User: The target is the large ribosomal RNA subunit accumulation protein YceD from Acidihalobacter.

Target sequence: MSDKLPQRIDPIRAAEQGRVLRGRVPVRQLPRLFEVVVAEGDPIEVEFRFERDIDRRPFVALDCRAELLLRCERCLGEVRFELDQRQRLELIDGSVGTVEPGPESLVVGEDGLYLRDLLEDEVLLALPLIPRHGSREACDQENLVWLAGPEVDEKPKPEQAANPFDVLRTLKD

Starting minibinder: MRRLRELIRRLARFPVFNAMLKAFREKRRAGRYSRREYRYFRRKAVRILRRQLGVDRDFVELLIDVFEEEFQ

Backbone model:
């Protein structure tokens, strides 16, 4: 298989043909993801498999793998996130308005499918909103001391950092 | 509502959260995406955000609505 991915494809026809497209996509080509990572790193390895199931419904299966370097929100140091995302999405023709598909579907417009847009969407949706090392012990210990400042509270803190979005739940009332 | 908007501005500084919210804006306003494509992307994202944030669907919907208004 060629390492080149087309910009866009007719995904319904690709599913009829059983096409498999593989590529290596530099993070720099995914601008929203590029703003999130702390360094570009190696390209994302991606595979798109277009297929039909036994009922002739068209699907795209997306496999993507990478190691992404994200900012740990506990220590503000760098944390490695292993991306290993697999998704299978039913392809829905956006010009036919008879069915409301669920979140395991992909609506395709008149211009077909833009492969890098799909990849970037699925990667962004797979990322933890609050990246953290797996434990405080795995964090950058020097950064933790610096963030605590010169007067450290002797009372123990929970081992897991609180979800910074927890305050949003108190506002719904 | 003013307090919620200020909170959302601060939370939008987290890179992953901000990138997610920018994706909503881009798909809503870009000529390349139809209204139906935006709606389906939004529904998928709401499901995932509800799971990651541990809040109910209505609150996630409010979050997205306020962010789209505030950063427009």
């Amino acid at each position: 298989m060629s390492d080149k991915l087309p910009q866009r494809i007719d995904p319904i026809r690709a599913a009829e043909q059983g096409r498999v497209l593989r590529g290596r996509v530099p993070v720099r080509q995914l601008p929203r993801l590029f703003e999130v990572v702390v360094a570009e790193g190696d390209p994302i390895e991606v595979e798109f498999r277009f297929e039909r199931d036994i009922d002739r419904r068209p699907f795209v299966a997306l496999d993507c793998r990478a190691e992404l370097l994200l900012r740990c929100e506990r220590c503000l140091g760098e944390v490695r996130f292993e991306l290993d995302q697999r998704q299978r999405l039913e392809l829905i023709d956006g010009s036919v308005g008879t069915v409301e598909p669920g979140p395991e579907s992909l609506v395709v417009g008149e211009d077909g499918l833009y492969l890098r847009d799909l990849l970037e969407d699925e990667v962004l949706l797979a990322l933890p909103l609050i990246p953290r090392h797996g434990s405080r012990e795995a964090c950058d210990q020097e950064n933790l001391v610096w963030l605590a400042g010169p007067e450290v509270d002797e009372k123990p803190k929970p081992e897991q950092a609180a979800n910074p979005f927890d305050v949003l739940r108190t506002l719904k009332d | 509502m003013r307090r919620l908007r200020e909170l959302i501005r601060r939370l939008a500084r987290f890179p992953v959260f901000n990138a997610m919210l920018k994706a909503f804006r881009e798909k809503r306003r870009a000529g390349r995406y139809s209204r139906r494509e935006y709606r389906y992307f939004r529904r998928k994202a709401v499901r995932i955000l509800r799971r990651q944030l541990g809040v109910d669907r209505d609150f996630v919907e409010l979050l997205i609505d306020v962010f789209e208004e505030e950063f427009q």

Reply: All structures and binding outcomes here are computed predictions, not measurements.

User: The first round makes L11M, V16M and K44N. Binder Leu11 touches target Phe165 and Leu168, Val16 touches target Leu127 and Leu129, and Lys44 pairs with target Glu122. True or false: the variant and the starting baseline bind about equally?

Reply: False; predicted binding is far worse. No reliable pose emerges, and no single mutation can be blamed.

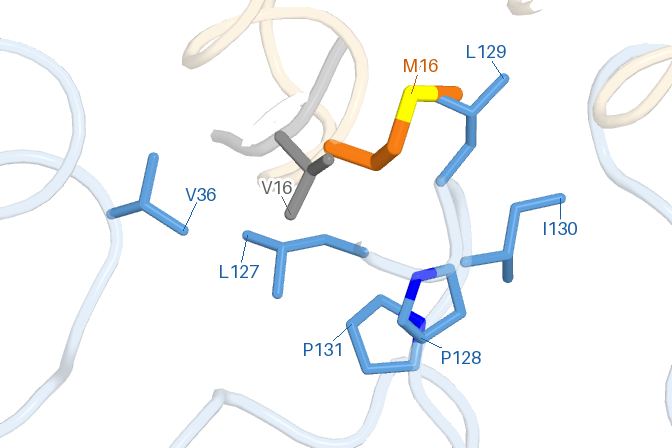
V16M overlaid on the earlier pose near target Leu127 and Leu129, with the old side chain gray, the new orange and target residues blue. The close-ups each come from a single predicted structure, whose polar contacts are dashed; the text counts only contacts that most of the models share.

User: Binder Pro15 grazes target Val36, Tyr40 rests on target Pro101 and Val107, and Leu63 meets target Leu168. Do P15K, Y40E and L63R strengthen binding?

Reply: No, modelled binding gets much weaker, leaving the pose uncertain. New charges beside nonpolar surfaces may be responsible.

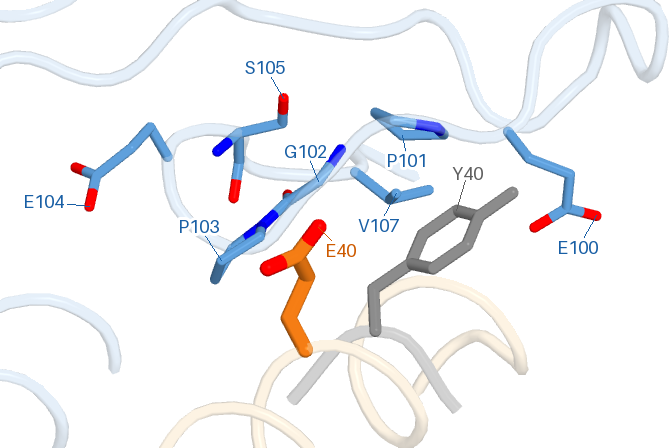
Y40E overlaid on the earlier pose near target Pro101 and Val107.

User: Arg36, in binder helix 3, hydrogen-bonds to the backbone of target Gly94. Does R36K improve complementarity?

Reply: No, predicted binding is essentially unchanged, so the baseline stays. Lysine touches target Val107 and keeps the hydrogen bond, which probably makes it an adequate substitute.

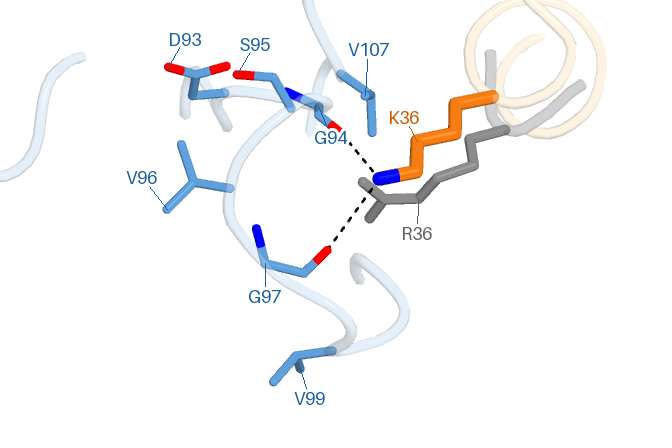
R36K near target Gly94 and Val107.

User: Binder Val16 touches target Leu127 and Leu129, Lys22 pairs with target Glu35, and Tyr33 hydrogen-bonds to target Asp117. Is binding lost with V16N, K22Y and Y33V?

Reply: Yes, predicted binding declines sharply, with no dependable pose. Both nonpolar packing and polar pairing may suffer.

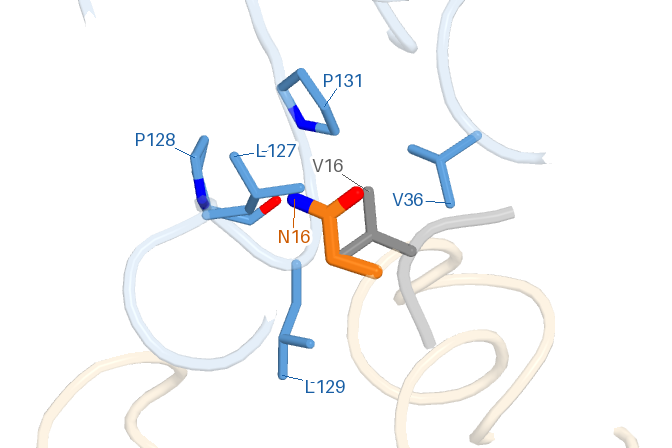
V16N overlaid on the earlier pose near target Leu127 and Leu129.

User: Next come A19V, R43W and Q52E. Binder Ala19 grazes target Leu124, Arg43 pairs with target Glu100, and Gln52 hydrogen-bonds to the backbone of target Leu127 and Leu129. True or false: binding roughly matches the baseline?

Reply: False; the variant is predicted to bind worse. Its placement is unresolved, but glutamate cannot donate hydrogen bonds as glutamine does, which may contribute.

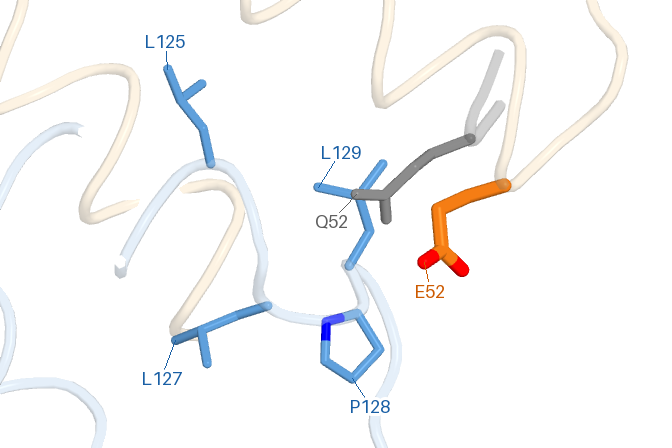
Q52E near target Leu127 and Leu129.

User: Binder Leu7, in helix 1, nestles against target Val167, Leu168 and Leu171, while Lys27 pairs with target Asp121. Do L7F and K27L strengthen binding?

Reply: No, computed binding is far weaker, without a trustworthy pose. Crowding by the ring or loss of the salt bridge could explain it.

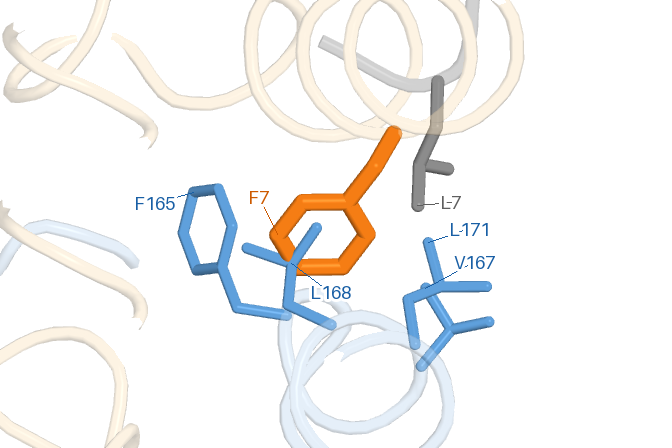
L7F overlaid on the earlier pose near target Val167, Leu168 and Leu171.

User: Binder Lys27 and Arg32 pair with target Asp121 and Asp117 respectively, and binder Gln52 holds the target backbone. Do K27H, R32I and Q52W improve complementarity?

Reply: No, predicted binding worsens greatly. The new contacts are uncertain, but giving up so many polar partners is plausibly costly.

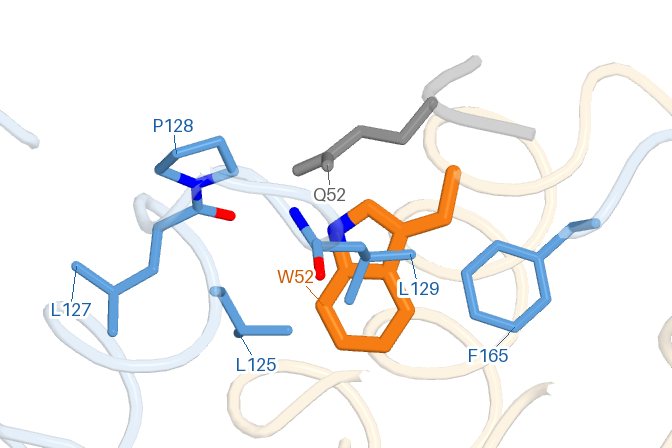
Q52W overlaid on the earlier pose near target Leu127 and Leu129.

User: Leu53, ending binder helix 3, lies against target Leu129 and Phe165. Is binding lost with L53Q?

Reply: Yes, modelled binding declines, and no clear pose emerges. A polar amide probably suits this greasy patch poorly.

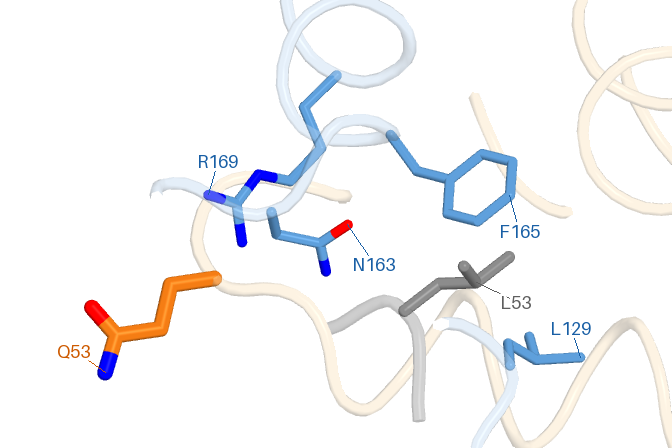
L53Q overlaid on the earlier pose near target Leu129 and Phe165.

User: Binder Arg43 forms a salt bridge with target Glu100. True or false: R43V and the baseline bind about equally?

Reply: True, as predicted, and the baseline stays. Valine touches target Pro103, so either that compensates or the bridge matters little.

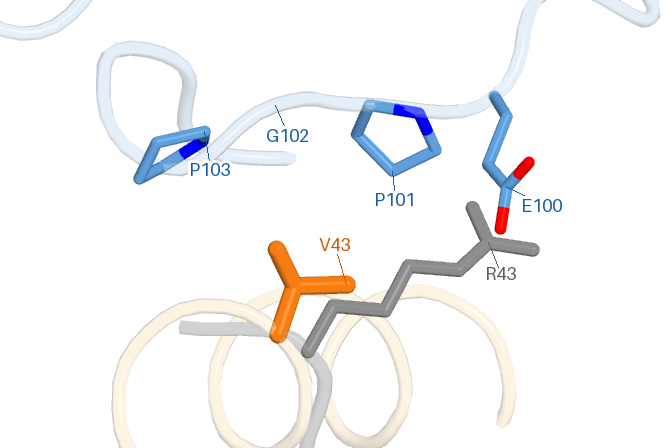
R43V near target Glu100 and Pro103.

User: Binder Leu4 grazes target Leu171, Tyr40 covers target Pro101 and Val107, and Gln52 bonds to the target backbone. Do L4A, Y40I and Q52N strengthen binding?

Reply: No, predicted binding gets weaker. Asparagine may be too short to reach the backbone, though no reliable pose supports that guess.

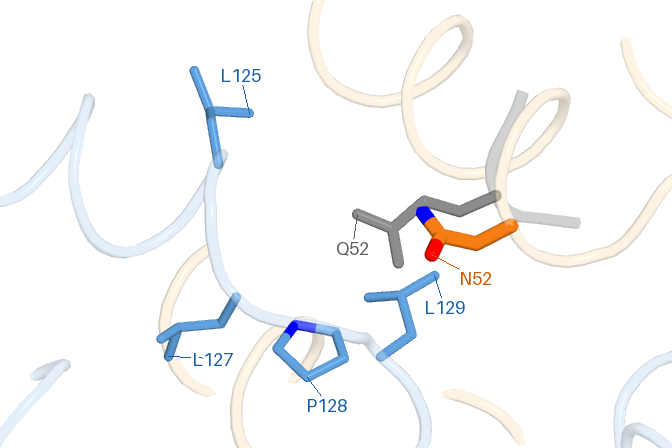
Q52N overlaid on the earlier pose near target Leu127 and Leu129.

User: Binder loop residue Tyr33 hydrogen-bonds to target Asp117, and Tyr40 covers target Pro101 and Val107. Do Y33N and Y40I improve complementarity?

Reply: Yes, predicted binding improves, making this the baseline. Asn33 meets target Gly94 and Val107, while Ile40 touches target Pro101, Ser105 and Val107. Smaller side chains may fit this surface better, though neither earns sole credit. Y40I also appears in the previous round, suggesting its companions cause that decline.

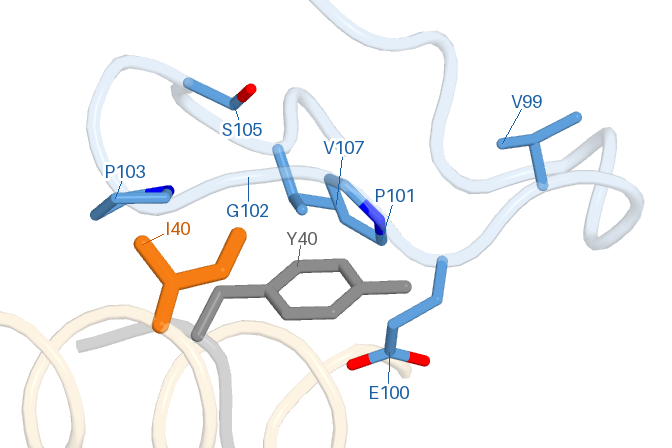
Y40I near target Pro101, Ser105 and Val107.

User: Binder Glu37 now only brushes target Val107, Ala45 grazes target Leu125, and Leu53 touches target Leu129, Phe165 and Leu168. Is binding lost with E37R, A45I and L53S?

Reply: No, it is predicted to be preserved, and the baseline stays. Arg37 hydrogen-bonds to the backbone of target Val107, and Ile45 adds little contact. Ser53 keeps target Phe165 and makes a backbone hydrogen bond to target Arg169, but loses both leucines. Gains and losses may cancel.

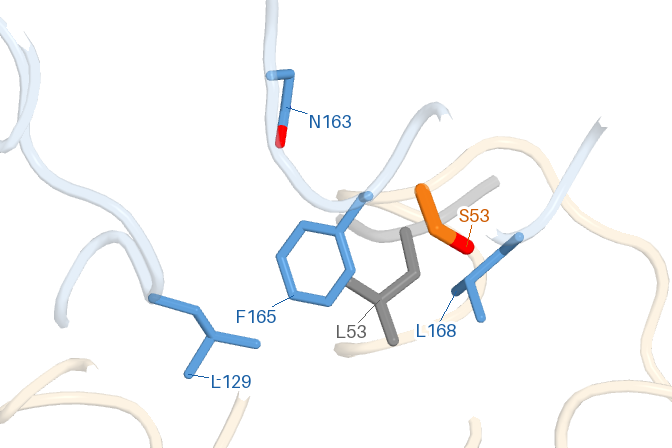
L53S near target Leu129, Phe165 and Leu168.

User: With binder Glu37 still brushing target Val107, does E37R alone strengthen binding?

Reply: Yes, modelled binding strengthens, and the mutation is kept. Arginine lies against target Val107 and bonds to its backbone, probably helped by its reach and hydrogen-bond donors. This suggests that A45I and L53S together offset its benefit.

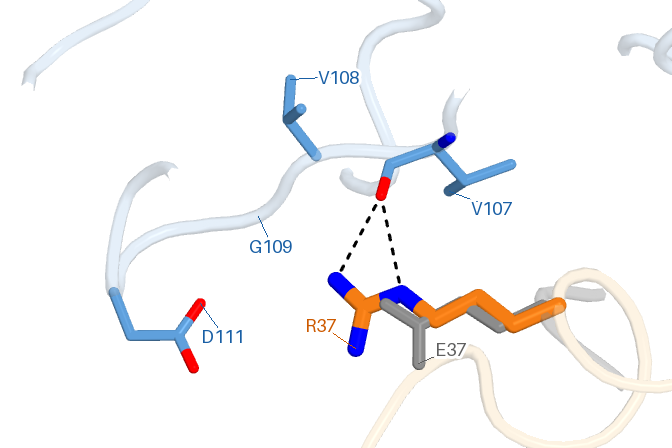
E37R near target Val107 and Asp111.

User: Binder loop residue Phe14 touches target Glu73, Pro164 and Phe165. Does F14L improve complementarity?

Reply: Yes, predicted binding improves, and F14L joins the baseline. Leucine trades target Pro164 for Leu129, perhaps fitting that hydrophobic patch better than a flat ring.

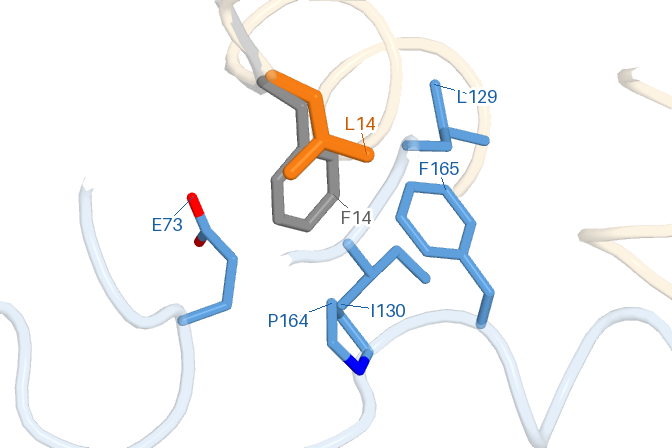
F14L near target Glu73, Leu129 and Phe165.

User: Glu26, in binder helix 2, forms a salt bridge with target Arg32. Is binding lost with E26R?

Reply: Yes, computed binding declines. The new arginine pairs with target Asp117 but sits close to target Arg32, which probably repels it. Binder Leu11 and Leu14 also lose contact with target Phe165.

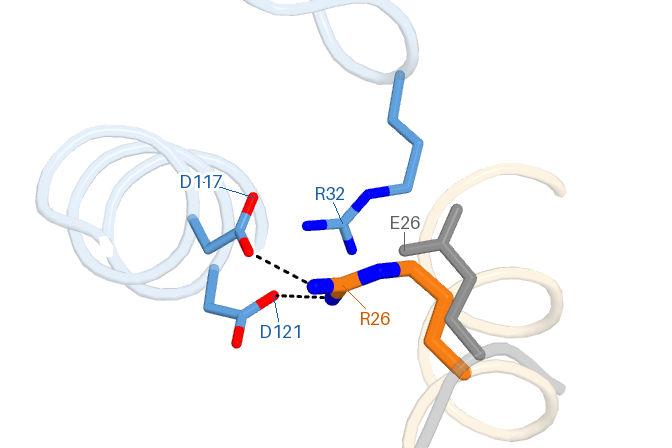
E26R near target Arg32 and Asp117.

User: Now take M20Y, K44R and R57E. Binder Met20 grazes target Leu124 and Leu125, Lys44 contacts target Pro103, Glu122 and Leu125, and Arg57 has no lasting target partner. True or false: binding roughly matches the baseline?

Reply: False; predicted binding is better, and all three carry forward. Tyr20 settles against both leucines, Arg44 keeps the salt bridge to target Glu122 but loses a hydrogen bond to the Pro103 backbone, and Glu57 stays unengaged. Fuller packing by tyrosine is a plausible but unisolated cause.

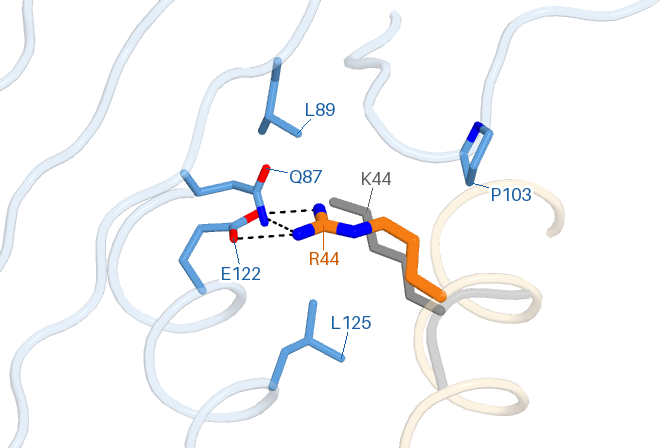
K44R near target Pro103, Glu122 and Leu125.

User: Binder Ala30, in a loop, and Ser34, starting helix 3, make no consistent target contact. Do A30S and S34G strengthen binding?

Reply: No, predicted binding gets far weaker. Neither new residue engages the target, so direct contacts don't explain it. Packing shifts around binder residues 14 to 18, and glycine may destabilize the start of helix 3.

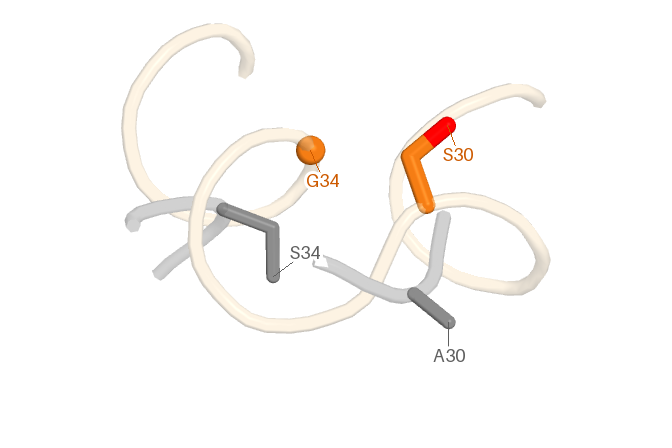
A30S and S34G with the old binder overlaid on the new pose and no target residue close enough to draw.

User: Which design is best overall?

Reply: The one carrying F14L, M20Y, Y33N, E37R, Y40I, K44R and R57E, which is predicted to bind far better than the start, with a confidently modelled interface.

Its sequence: MRRLRELIRRLARLPVFNAYLKAFREKRRAGRNSRRRYRIFRRRAVRILRRQLGVDEDFVELLIDVFEEEFQ

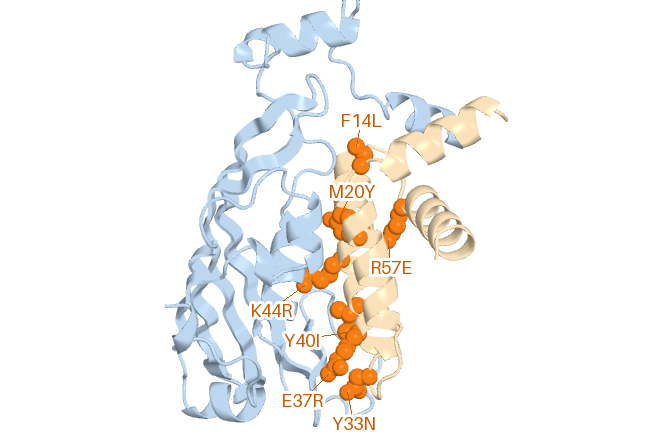
The final complex, with the target pale blue, the binder pale orange and changed side chains as orange spheres.

User: What does this target want from a binder?

Reply: The predictions favor a hydrophobic core: binder Leu7, Leu11, Leu14, Val16 and Leu53 against the surface formed by target Leu127, Leu129, Phe165 and Leu168, with binder Tyr20 on target Leu124 and Leu125. Binder Asn33 and Ile40 together suit the stretch around target Pro101 and Val107 better than two tyrosines.

They also favor long hydrogen-bonding side chains, binder Arg37 and Gln52, reaching the target backbone, and matched charges: binder Lys22, Glu26, Lys27 and Arg44 opposite target Glu35, Arg32, Asp121 and Glu122 respectively. Binder position 36 tolerates lysine, and 43 valine.

They disfavor arginine facing target Arg32, glutamine at binder position 53, and A30S with S34G. Every variant replacing binder Val16, Lys27 or Gln52 also fares worse, though always alongside other mutations.